Substitutions in an antibody Fv against biotin carboxyl carrier protein

The target is the biotin carboxyl carrier protein subunit of acetyl-CoA carboxylase from Bacillales.

Target sequence (residues cited without a prefix): MENLTAMMAGSVWKCLVSVGDEISSDQDYVILESMKMEIPHTAPYKCKVVNVFVNEGDFVNEGDSLIQVEKLG

Starting Fv (heavy chain H: and light chain L:, each numbered sequentially): VH: QVQLVQSGAEVKKPGASVKVSCKASGYTFTDYGIHWVRQAPGQGLEWMGRIEPLNGIAKYAPRLQDRVTMTRDTSTSTVYMELSSLRSEDTAVYYCARRSPDDDTGLSGFAYWGQGTTVTVSS VL: DVVMTQSPLSLPVTLGQPASISCKSSQSLVYSGGDNSLNWFQQRPGQSPRRLIYKASNLDSGVPDRFSGSGSGTDFTLKISRVEAEDVGVYYCMQALFSPPTFGQGTRLEIK

Computed backbone of the complex, before any changes:
């Protein structure tokens, strides 16, 4: 299991996944908004979402955990 | 090993639609998104969007979202890009592309490209 | 959208000489850990693009080591230490940190 973290500080614009979802590499799981731009956070590999640590509207700092995943495949 | 093989060239009239296919092989089709990038004659590259084969969810470039649709058929390991209401400026080579598994974020570019499909829109 | 600006747009080079291509972004491409979301592609005449560099300075598999990438933030450079005939083509930088991903306008490298 590992945590996927915020690439930079921002507000959670969209949270696109729920616990139990299987997501592919390149699939957006959270989109942050910073400097009026979208910063999509994409899964680096096929995985299953084990936990979601954020809600839409939350502010996060760089390095904050967004979701917890279990690598598949 | 990884291959993306696209459908053949198309000639269309303004106002028509075109549907380009991209067949993937050499990997598990549902593991990776497929992106579409186009290149008008003598011009640069424009990202059009991406589809996730696992769930069929697509994301489109804002400039094109009114006219582009991406779908997939998991039984044939094929994605499709359809562009409607064609204009002469849609004349381009259309590429499908995939990221490499050795990038750690999905922030790196496309390691695998299809051969390209020429679409010509002329009256 | 993040604007990616390349210079020069046309680059005639003598065989065996170095070449340098600049790419500037309208936003910083730095993200967590100090990495940069900057990619370089080569497109030979009549071919699909080929990735050369990812994360500003990492050489893709099978790319000759005469290619190198450098830079951080908004300013990036692709260098070819000794240009060969097979290097003829158009070179593009691309950012993927901000949606949508965007490309530079391209630099055409030619042998003079």
């Amino acid at each position: 299991m590992e945590n996927l973290t915020a690439m930079m500080a921002g507000s959670v614009w969209k949270c696109l996944v729920s616990v139990g979802d299987e997501i592919s590499s390149d699939q957006d799981y959270v989109i942050l908004e910073s400097m009026k731009m979208e910063i999509p956070h994409t899964a680096p590999y096929k995985c299953k979402v084990v936990n979601v640590f954020v809600n839409e509207g939350d502010f996060v700092n760089e390095g904050d955990s967004l979701i917890q995943v279990e690598k598949l495949g | 090993q990884v291959q993306l093989v696209q459908s053949g060239a198309e000639v269309k009239k303004p106002g028509a639609s075109v549907k380009v296919s991209c067949k993937a092989s050499g990997y598990t089709f549902t593991d990776y998104g497929i992106h579409w990038v186009r290149q008008a004659p003598g011009q640069g590259l424009e990202w059009m969007g991406r589809i996730e084969p696992l769930n069929g969810i697509a994301k489109y470039a804002p400039r094109l979202q009114d006219r582009v649709t991406m779908t997939r058929d998991t039984s044939t390991s094929t994605v499709y890009m359809e562009l409607s209401s064609l204009r002469s400026e849609d004349t381009a080579v259309y590429y499908c592309a995939r990221r490499s598994p050795d990038d750690d974020t999905g922030l790196s570019g496309f390691a695998y490209w299809g051969q390209g499909t020429t679409v010509t829109v002329s009256s | 959208d993040v604007v990616m600006t390349q210079s020069p747009l046309s680059l005639p080079v003598t065989l065996g000489q170095p070449a340098s291509i600049s790419c500037k972004s309208s936003q910083s491409l730095v993200y967590s850990g100090g990495d940069n979301s900057l990619n370089w592609f080569q497109q030979r005449p009549g071919q699909s693009p080929r990735r050369l560099i990812y994360k500003a300075s990492n050489l893709d598999s099978g790319v000759p080591d005469r290619f190198s990438g450098s830079g951080s933030g908004t300013d990036f450079t692709l260098k070819i230490s000794r240009v060969e005939a097979e290097d003829v083509g158009v070179y593009y930088c691309m950012q993927a940190l901000f949606s949508p991903p965007t490309f530079g306008q391209g630099t055409r490298l030619e042998i003079k």

All structures and outcomes here are computed predictions, and real binding may differ.

Variant 1. H:R99K, H:T105S and H:G106Q alter CDR-H3 of the starting design. H:Arg99 forms a salt bridge with target Asp26, H:Thr105 makes a backbone hydrogen bond to Thr42, and H:Gly106 grazes Thr42. Predicted affinity rises, and the variant becomes the incumbent, the design on which further substitutions are made. H:Lys99 keeps the salt bridge, H:Ser105 trades the hydrogen bond for faint contact with Ser25, Ala43 and Pro44, and H:Gln106 brushes Met7 and Thr42. These contacts do not explain the gain, and no single substitution can take the credit.

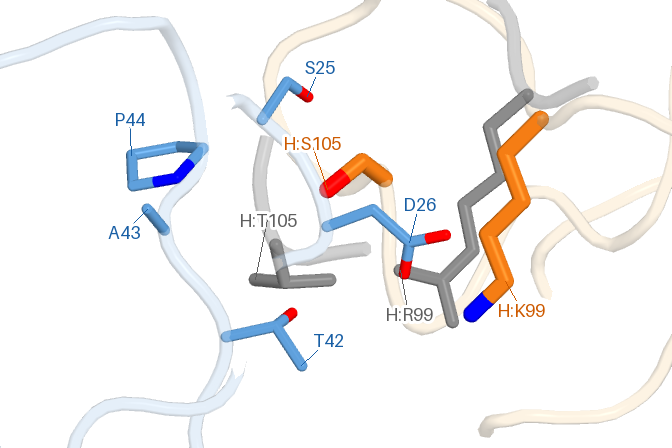
H:R99K and H:T105S near target Ser25, Asp26, Thr42 and Pro44, with old side chains gray, new ones orange and target residues blue. Dashes in these pictures mark polar contacts in a single prediction; a bond that most other predictions lack is treated as absent in the text.

Variant 2. H:E52Y replaces a CDR-H2 glutamate that rests against target Gln27. Predicted affinity is essentially unchanged, so the incumbent stays. H:Tyr52 lies against Asp26 and Gln27 and hydrogen bonds to the backbone of Asp26 and Asp28, while L:Phe98 gains contact with Met35. The added bonds may only repay the cost of removing water from the polar groups involved.

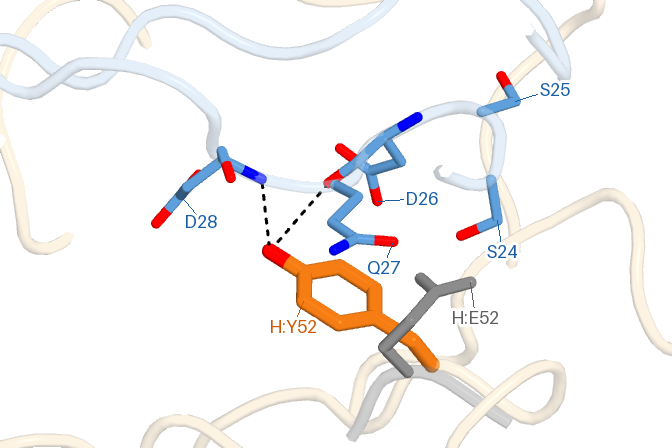
H:E52Y beside the target loop from Ser24 to Asp28.

Variant 3. L:Y31N and L:S32D change neighbors in CDR-L1. Both original residues touch target Met7, and L:Ser32 also shares a backbone hydrogen bond with it and contacts Glu62. By the model, this variant is less likely to bind, and it is dropped. Those contacts survive, but L:Asp32 puts a negative charge close to Glu62, and L:Leu97 loses contact with Met8. Charge repulsion is a plausible cause, as is the loss of an aromatic surface beside Met7.

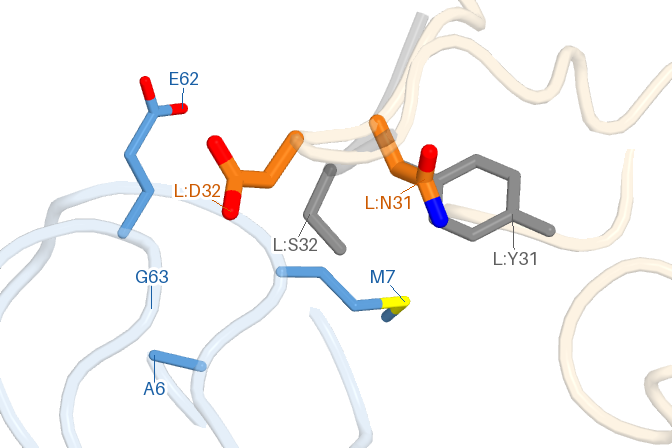
L:Y31N and L:S32D with target Ala6, Met7 and Glu62.

Variant 4. H:G33D, H:K59W and L:Q27I span CDR-H1, CDR-H2 and CDR-L1. In the incumbent, H:Gly33 lightly touches target Ser25 and Asp26, H:Lys59 forms a salt bridge with Asp28, and L:Gln27 skims Met35 and Met37. Predicted affinity falls sharply, and none is kept. H:Asp33 presses a like charge against Asp26, H:Trp59 contacts Leu16 and Asp28 without the salt bridge, and L:Ile27 meets Met35. Adding a negative charge and removing a positive one beside this acidic loop probably outweighs the new nonpolar contacts.

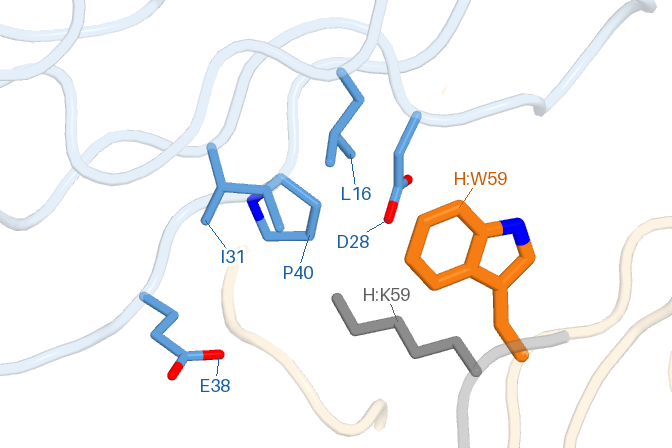
H:K59W among target Leu16, Asp28, Ile31, Glu38 and Pro40.

Variant 5. H:D31Y in CDR-H1 accompanies L:L97V in CDR-L3. H:Asp31 has a salt bridge with target Lys46 and a backbone hydrogen bond with Ser25, while L:Leu97 sits against Met7 and Met8. The model rates the pair less likely to bind, so the incumbent holds. H:Tyr31 retains the backbone bond and touches Lys46 but cannot pair with its charge, and the shorter L:Val97 scarcely reaches the methionines. Either loss could explain the decline, which occurs even though L:Ser32 gains a backbone hydrogen bond to Glu62 and L:Phe98 gains contact with Met35.

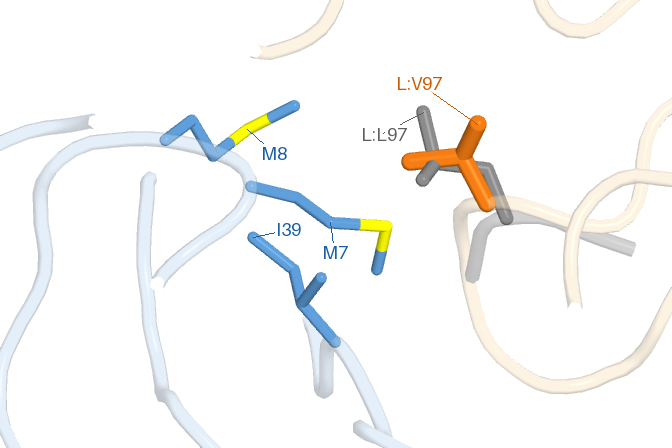
L:L97V with target Met7, Met8 and Ile39.

Variant 6. H:R50D and H:L54V in CDR-H2 come with L:S99Y in CDR-L3. H:Arg50 touches target Asp26 and forms a salt bridge with Asp28, and H:Leu54 covers Glu22, Ile23 and Ser24. L:Ser99 bonds backbone to backbone with Glu38 and touches Pro40. Predicted affinity falls, and the variant is set aside. H:Asp50 has no stable contact, H:Val54 reaches only Ser24, and H:Asn55 loses its hydrogen bond to Gln27. L:Tyr99 keeps the serine's contacts and also leans on Glu38, so the weakened CDR-H2 contacts seem the likelier cause.

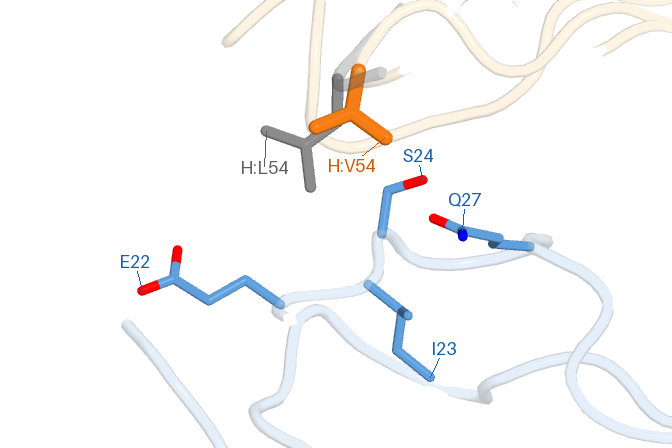
H:L54V with target Glu22, Ile23, Ser24 and Gln27.

Variant 7. H:E52D and L:S99G both make residues smaller. H:Glu52 rests against target Gln27, and L:Ser99 touches Pro40 while bonding to the Glu38 backbone. This variant is more likely to bind, by the model, and becomes the incumbent. H:Asp52 hydrogen bonds to both the backbone and side chain of Ser24 and still touches Gln27, and H:Thr30 gains a hydrogen bond to Lys46. L:Gly99 gives up Pro40 but keeps the backbone bond, which needs no side chain. The shorter acid probably places its carboxylate better for Ser24, although the glycine may also contribute.

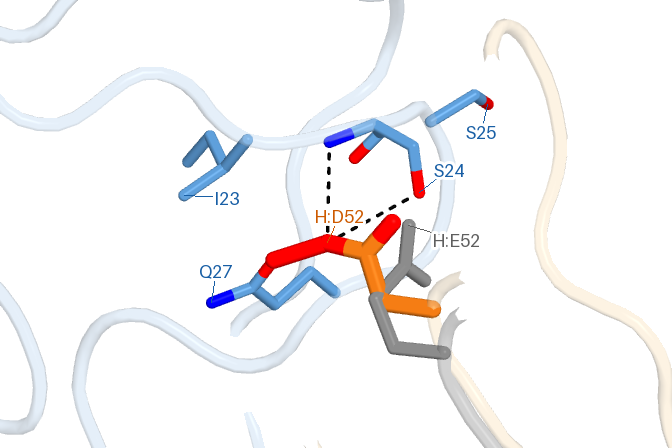
H:E52D with target Ile23, Ser24, Ser25 and Gln27.

Variant 8. H:D52K and H:L54M replace the aspartate bonded to target Ser24 and the leucine lying against Glu22, Ile23, Ser24 and Lys46. A large fall in predicted affinity follows, and both are discarded. The model cannot place this Fv reliably, so its new contacts are unknown. Lysine is longer than aspartate, opposite in charge and unable to accept hydrogen bonds, which could disrupt the fit at Ser24. The methionine's share cannot be separated.

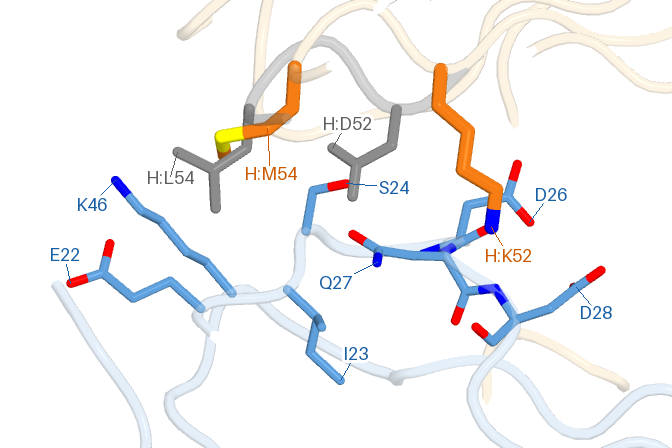
H:D52K and H:L54M with target Glu22, Ile23, Ser24, Gln27 and Lys46.

Variant 9. H:D104Q neutralizes a CDR-H3 aspartate that has no lasting contact with the target. By the model, binding is about as likely as before, and the incumbent is retained. H:Gln104 only brushes target Pro44. The position appears too peripheral for the difference between acid and amide to matter.

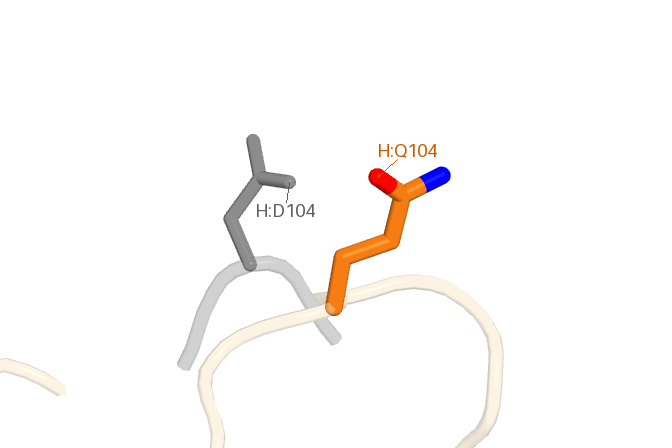
H:D104Q, with no target residue near enough to be drawn.

Variant 10. H:N55D is paired with L:S32Q. H:Asn55 hydrogen bonds to target Gln27, and L:Ser32 touches Met7 and Glu62 and bonds to the Met7 backbone. Predicted affinity falls, leaving the incumbent in place. Both new residues preserve these interactions, and L:Gln32 adds a hydrogen bond to Thr5, so the contacts do not account for the result. One possibility is that the extra negative charge of H:Asp55 is unfavorable near the target's acidic loop.

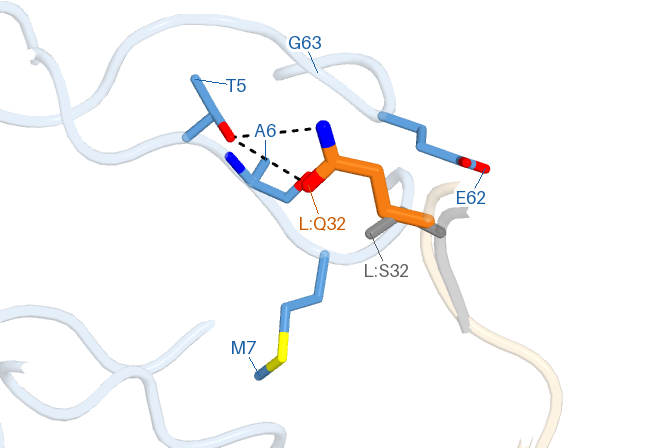
L:S32Q with target Thr5, Met7 and Glu62.

Variant 11. H:D31Y, H:H35E and L:F98Y are made together. H:Asp31 engages target Ser25 and Lys46, H:His35 hydrogen bonds to Asp26, and L:Phe98 of CDR-L3 nestles among Met35, Met37 and Ile39. The model finds the variant far less likely to bind, and it is rejected. No trustworthy arrangement of the complex emerges, so any explanation rests on the old contacts. H:Glu35 would face a like charge at Asp26, H:Tyr31 would forfeit the salt bridge as in variant 5, and L:Tyr98 would bring a hydroxyl to a nonpolar patch.

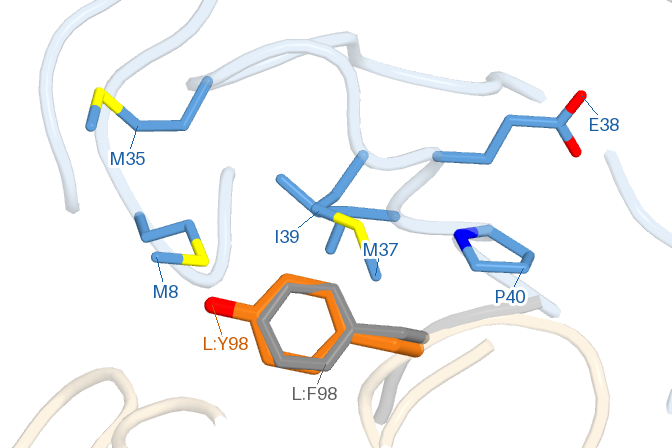
L:F98Y with target Met8, Met35, Met37 and Ile39.

Variant 12. H:Y32H, H:K59F and L:F98E replace, respectively, a CDR-H1 tyrosine resting on target Ser25, the lysine paired with Asp28, and the phenylalanine covering Met35, Met37 and Ile39. Predicted affinity falls steeply, and the incumbent stands. H:His32 still touches Ser25, but H:Phe59 meets Leu16 and Asp28 with no salt bridge, much as tryptophan does in variant 4. L:Glu98 contacts Met37 and Glu38, leaving Met35 and Ile39, and L:Leu97 loses Met8. The missing charge pair and a carboxylate on a hydrophobic surface are both likely costs.

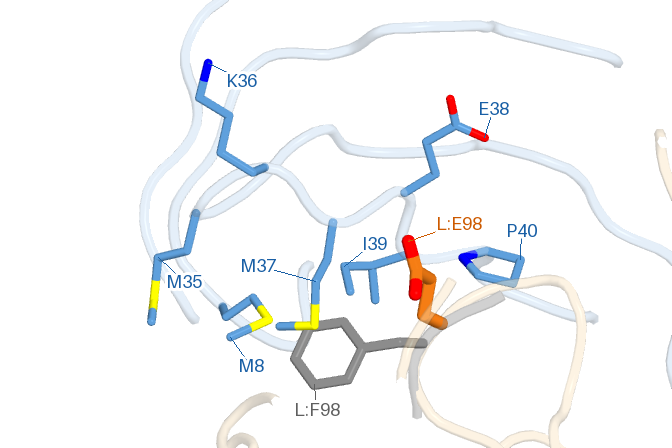
L:F98E with target Met35, Met37, Glu38 and Ile39.

Variant 13. H:N55T, H:K99Y and L:V30I are combined. H:Asn55 hydrogen bonds to target Gln27, H:Lys99 forms a salt bridge with Asp26, and L:Val30 of CDR-L1 just reaches Met8. Binding is much less likely, by the model, and nothing is carried forward. The position of the Fv is too uncertain for new contacts to be read. A bulky, neutral tyrosine may fit poorly where flexible, positive arginine and lysine both meet Asp26, though the other substitutions could share the blame.

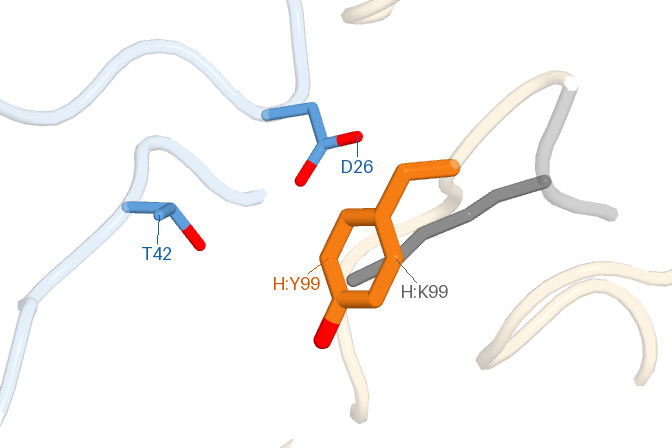
H:K99Y with target Asp26 and Thr42, the variant superimposed on the incumbent's pose.

Variant 14. H:D52N and H:Q106P change the aspartate that bonds to target Ser24 and touches Gln27, and a glutamine in slight contact with Thr42. Predicted affinity falls by a wide margin, so neither is adopted. The model offers no dependable bound structure. An amide may accept the Ser24 hydrogen bonds less well than a carboxylate, and proline may distort CDR-H3 by restricting its backbone. Either could be responsible.

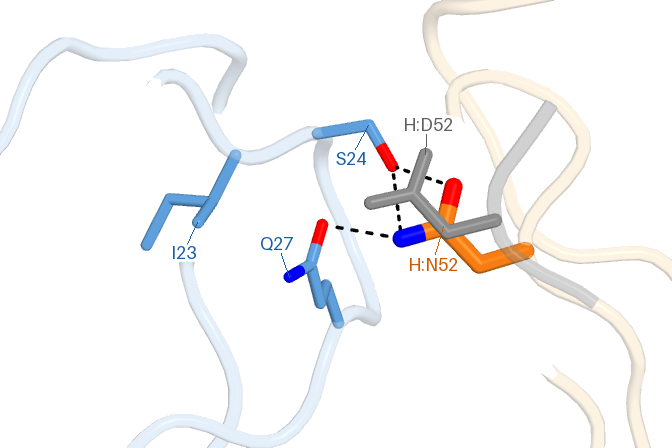
H:D52N with target Ile23, Ser24 and Gln27.

Variant 15. H:F110M replaces a CDR-H3 phenylalanine that makes no persistent contact with the target. Predicted affinity rises sharply, and this variant becomes the incumbent. H:Met110 has no stable target contact either, but H:Gln106 now hydrogen bonds to the backbone of target Thr5 and both bonds to and lies against Tyr29. Meanwhile H:Leu54 loses contact with Ser24, H:Asn55 its hydrogen bond to Gln27, and H:Lys99 its salt bridge with Asp26. The gain belongs to this lone substitution and appears indirect: a flexible methionine may let CDR-H3 settle into a shape that presents H:Gln106 better.

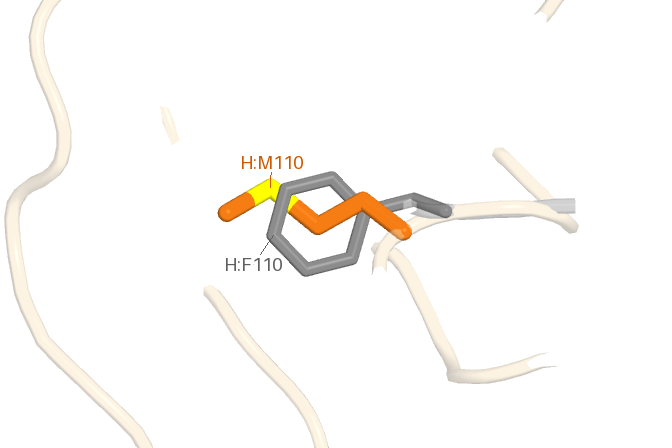
H:F110M, with no target residue within drawing range.

Variant 15 is the best design overall, with predicted affinity far above that of the start and a confidently modelled interface. It carries H:E52D, H:R99K, H:T105S, H:G106Q, H:F110M and L:S99G.

Final Fv: VH: QVQLVQSGAEVKKPGASVKVSCKASGYTFTDYGIHWVRQAPGQGLEWMGRIDPLNGIAKYAPRLQDRVTMTRDTSTSTVYMELSSLRSEDTAVYYCARKSPDDDSQLSGMAYWGQGTTVTVSS VL: DVVMTQSPLSLPVTLGQPASISCKSSQSLVYSGGDNSLNWFQQRPGQSPRRLIYKASNLDSGVPDRFSGSGSGTDFTLKISRVEAEDVGVYYCMQALFGPPTFGQGTRLEIK

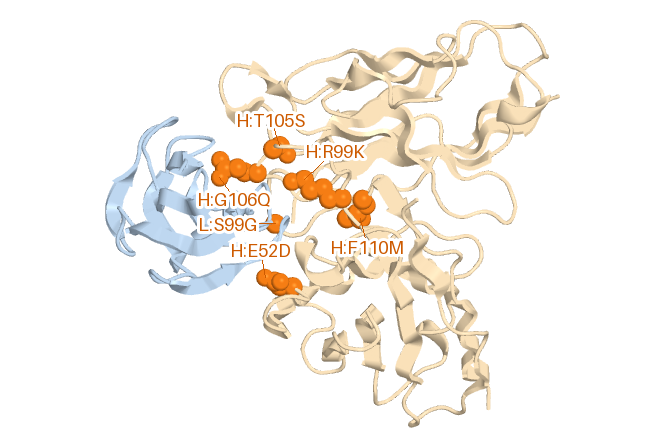
The whole final complex, with the target pale blue, the Fv pale orange and side chains that differ from the start as orange spheres.

The predictions favor a binder that meets the target's acidic loop, Ser24 to Asp28, with hydrogen bonds and positive charge. H:His35, H:Ser108 and the H:Gly109 backbone bond to Asp26, while H:Arg50 and H:Lys59 pair with Asp28. H:Lys99 lies against Asp26, although its salt bridge appears dispensable. Acids are favored where they have a specific partner, as H:Asp31 has in Lys46 and the short H:Asp52 in Ser24. Small H:Gly33 bonds to the Ser25 backbone, and H:Leu54 supplies the reach to cover Glu22 and Ile23.

On the target's methionine-rich surface, the predictions favor aromatic and nonpolar side chains: L:Phe98 against Met35, Met37 and Ile39, and L:Tyr31 and H:Leu107 against Met7. Small residues at L:32 and L:99 suffice for the backbone bonds to Met7 and Glu38. In CDR-H3, polar H:Gln106 engages Thr5, Tyr29 and Thr42, apparently helped by methionine at H:110.

Because most substitutions are tested in groups, the cautions are inferences. The predictions argue against placing new acids near target Asp26, Asp28 or Glu62, trading salt bridges for aromatic bulk, shortening the leucines at H:54 and L:97, and making L:Phe98 polar.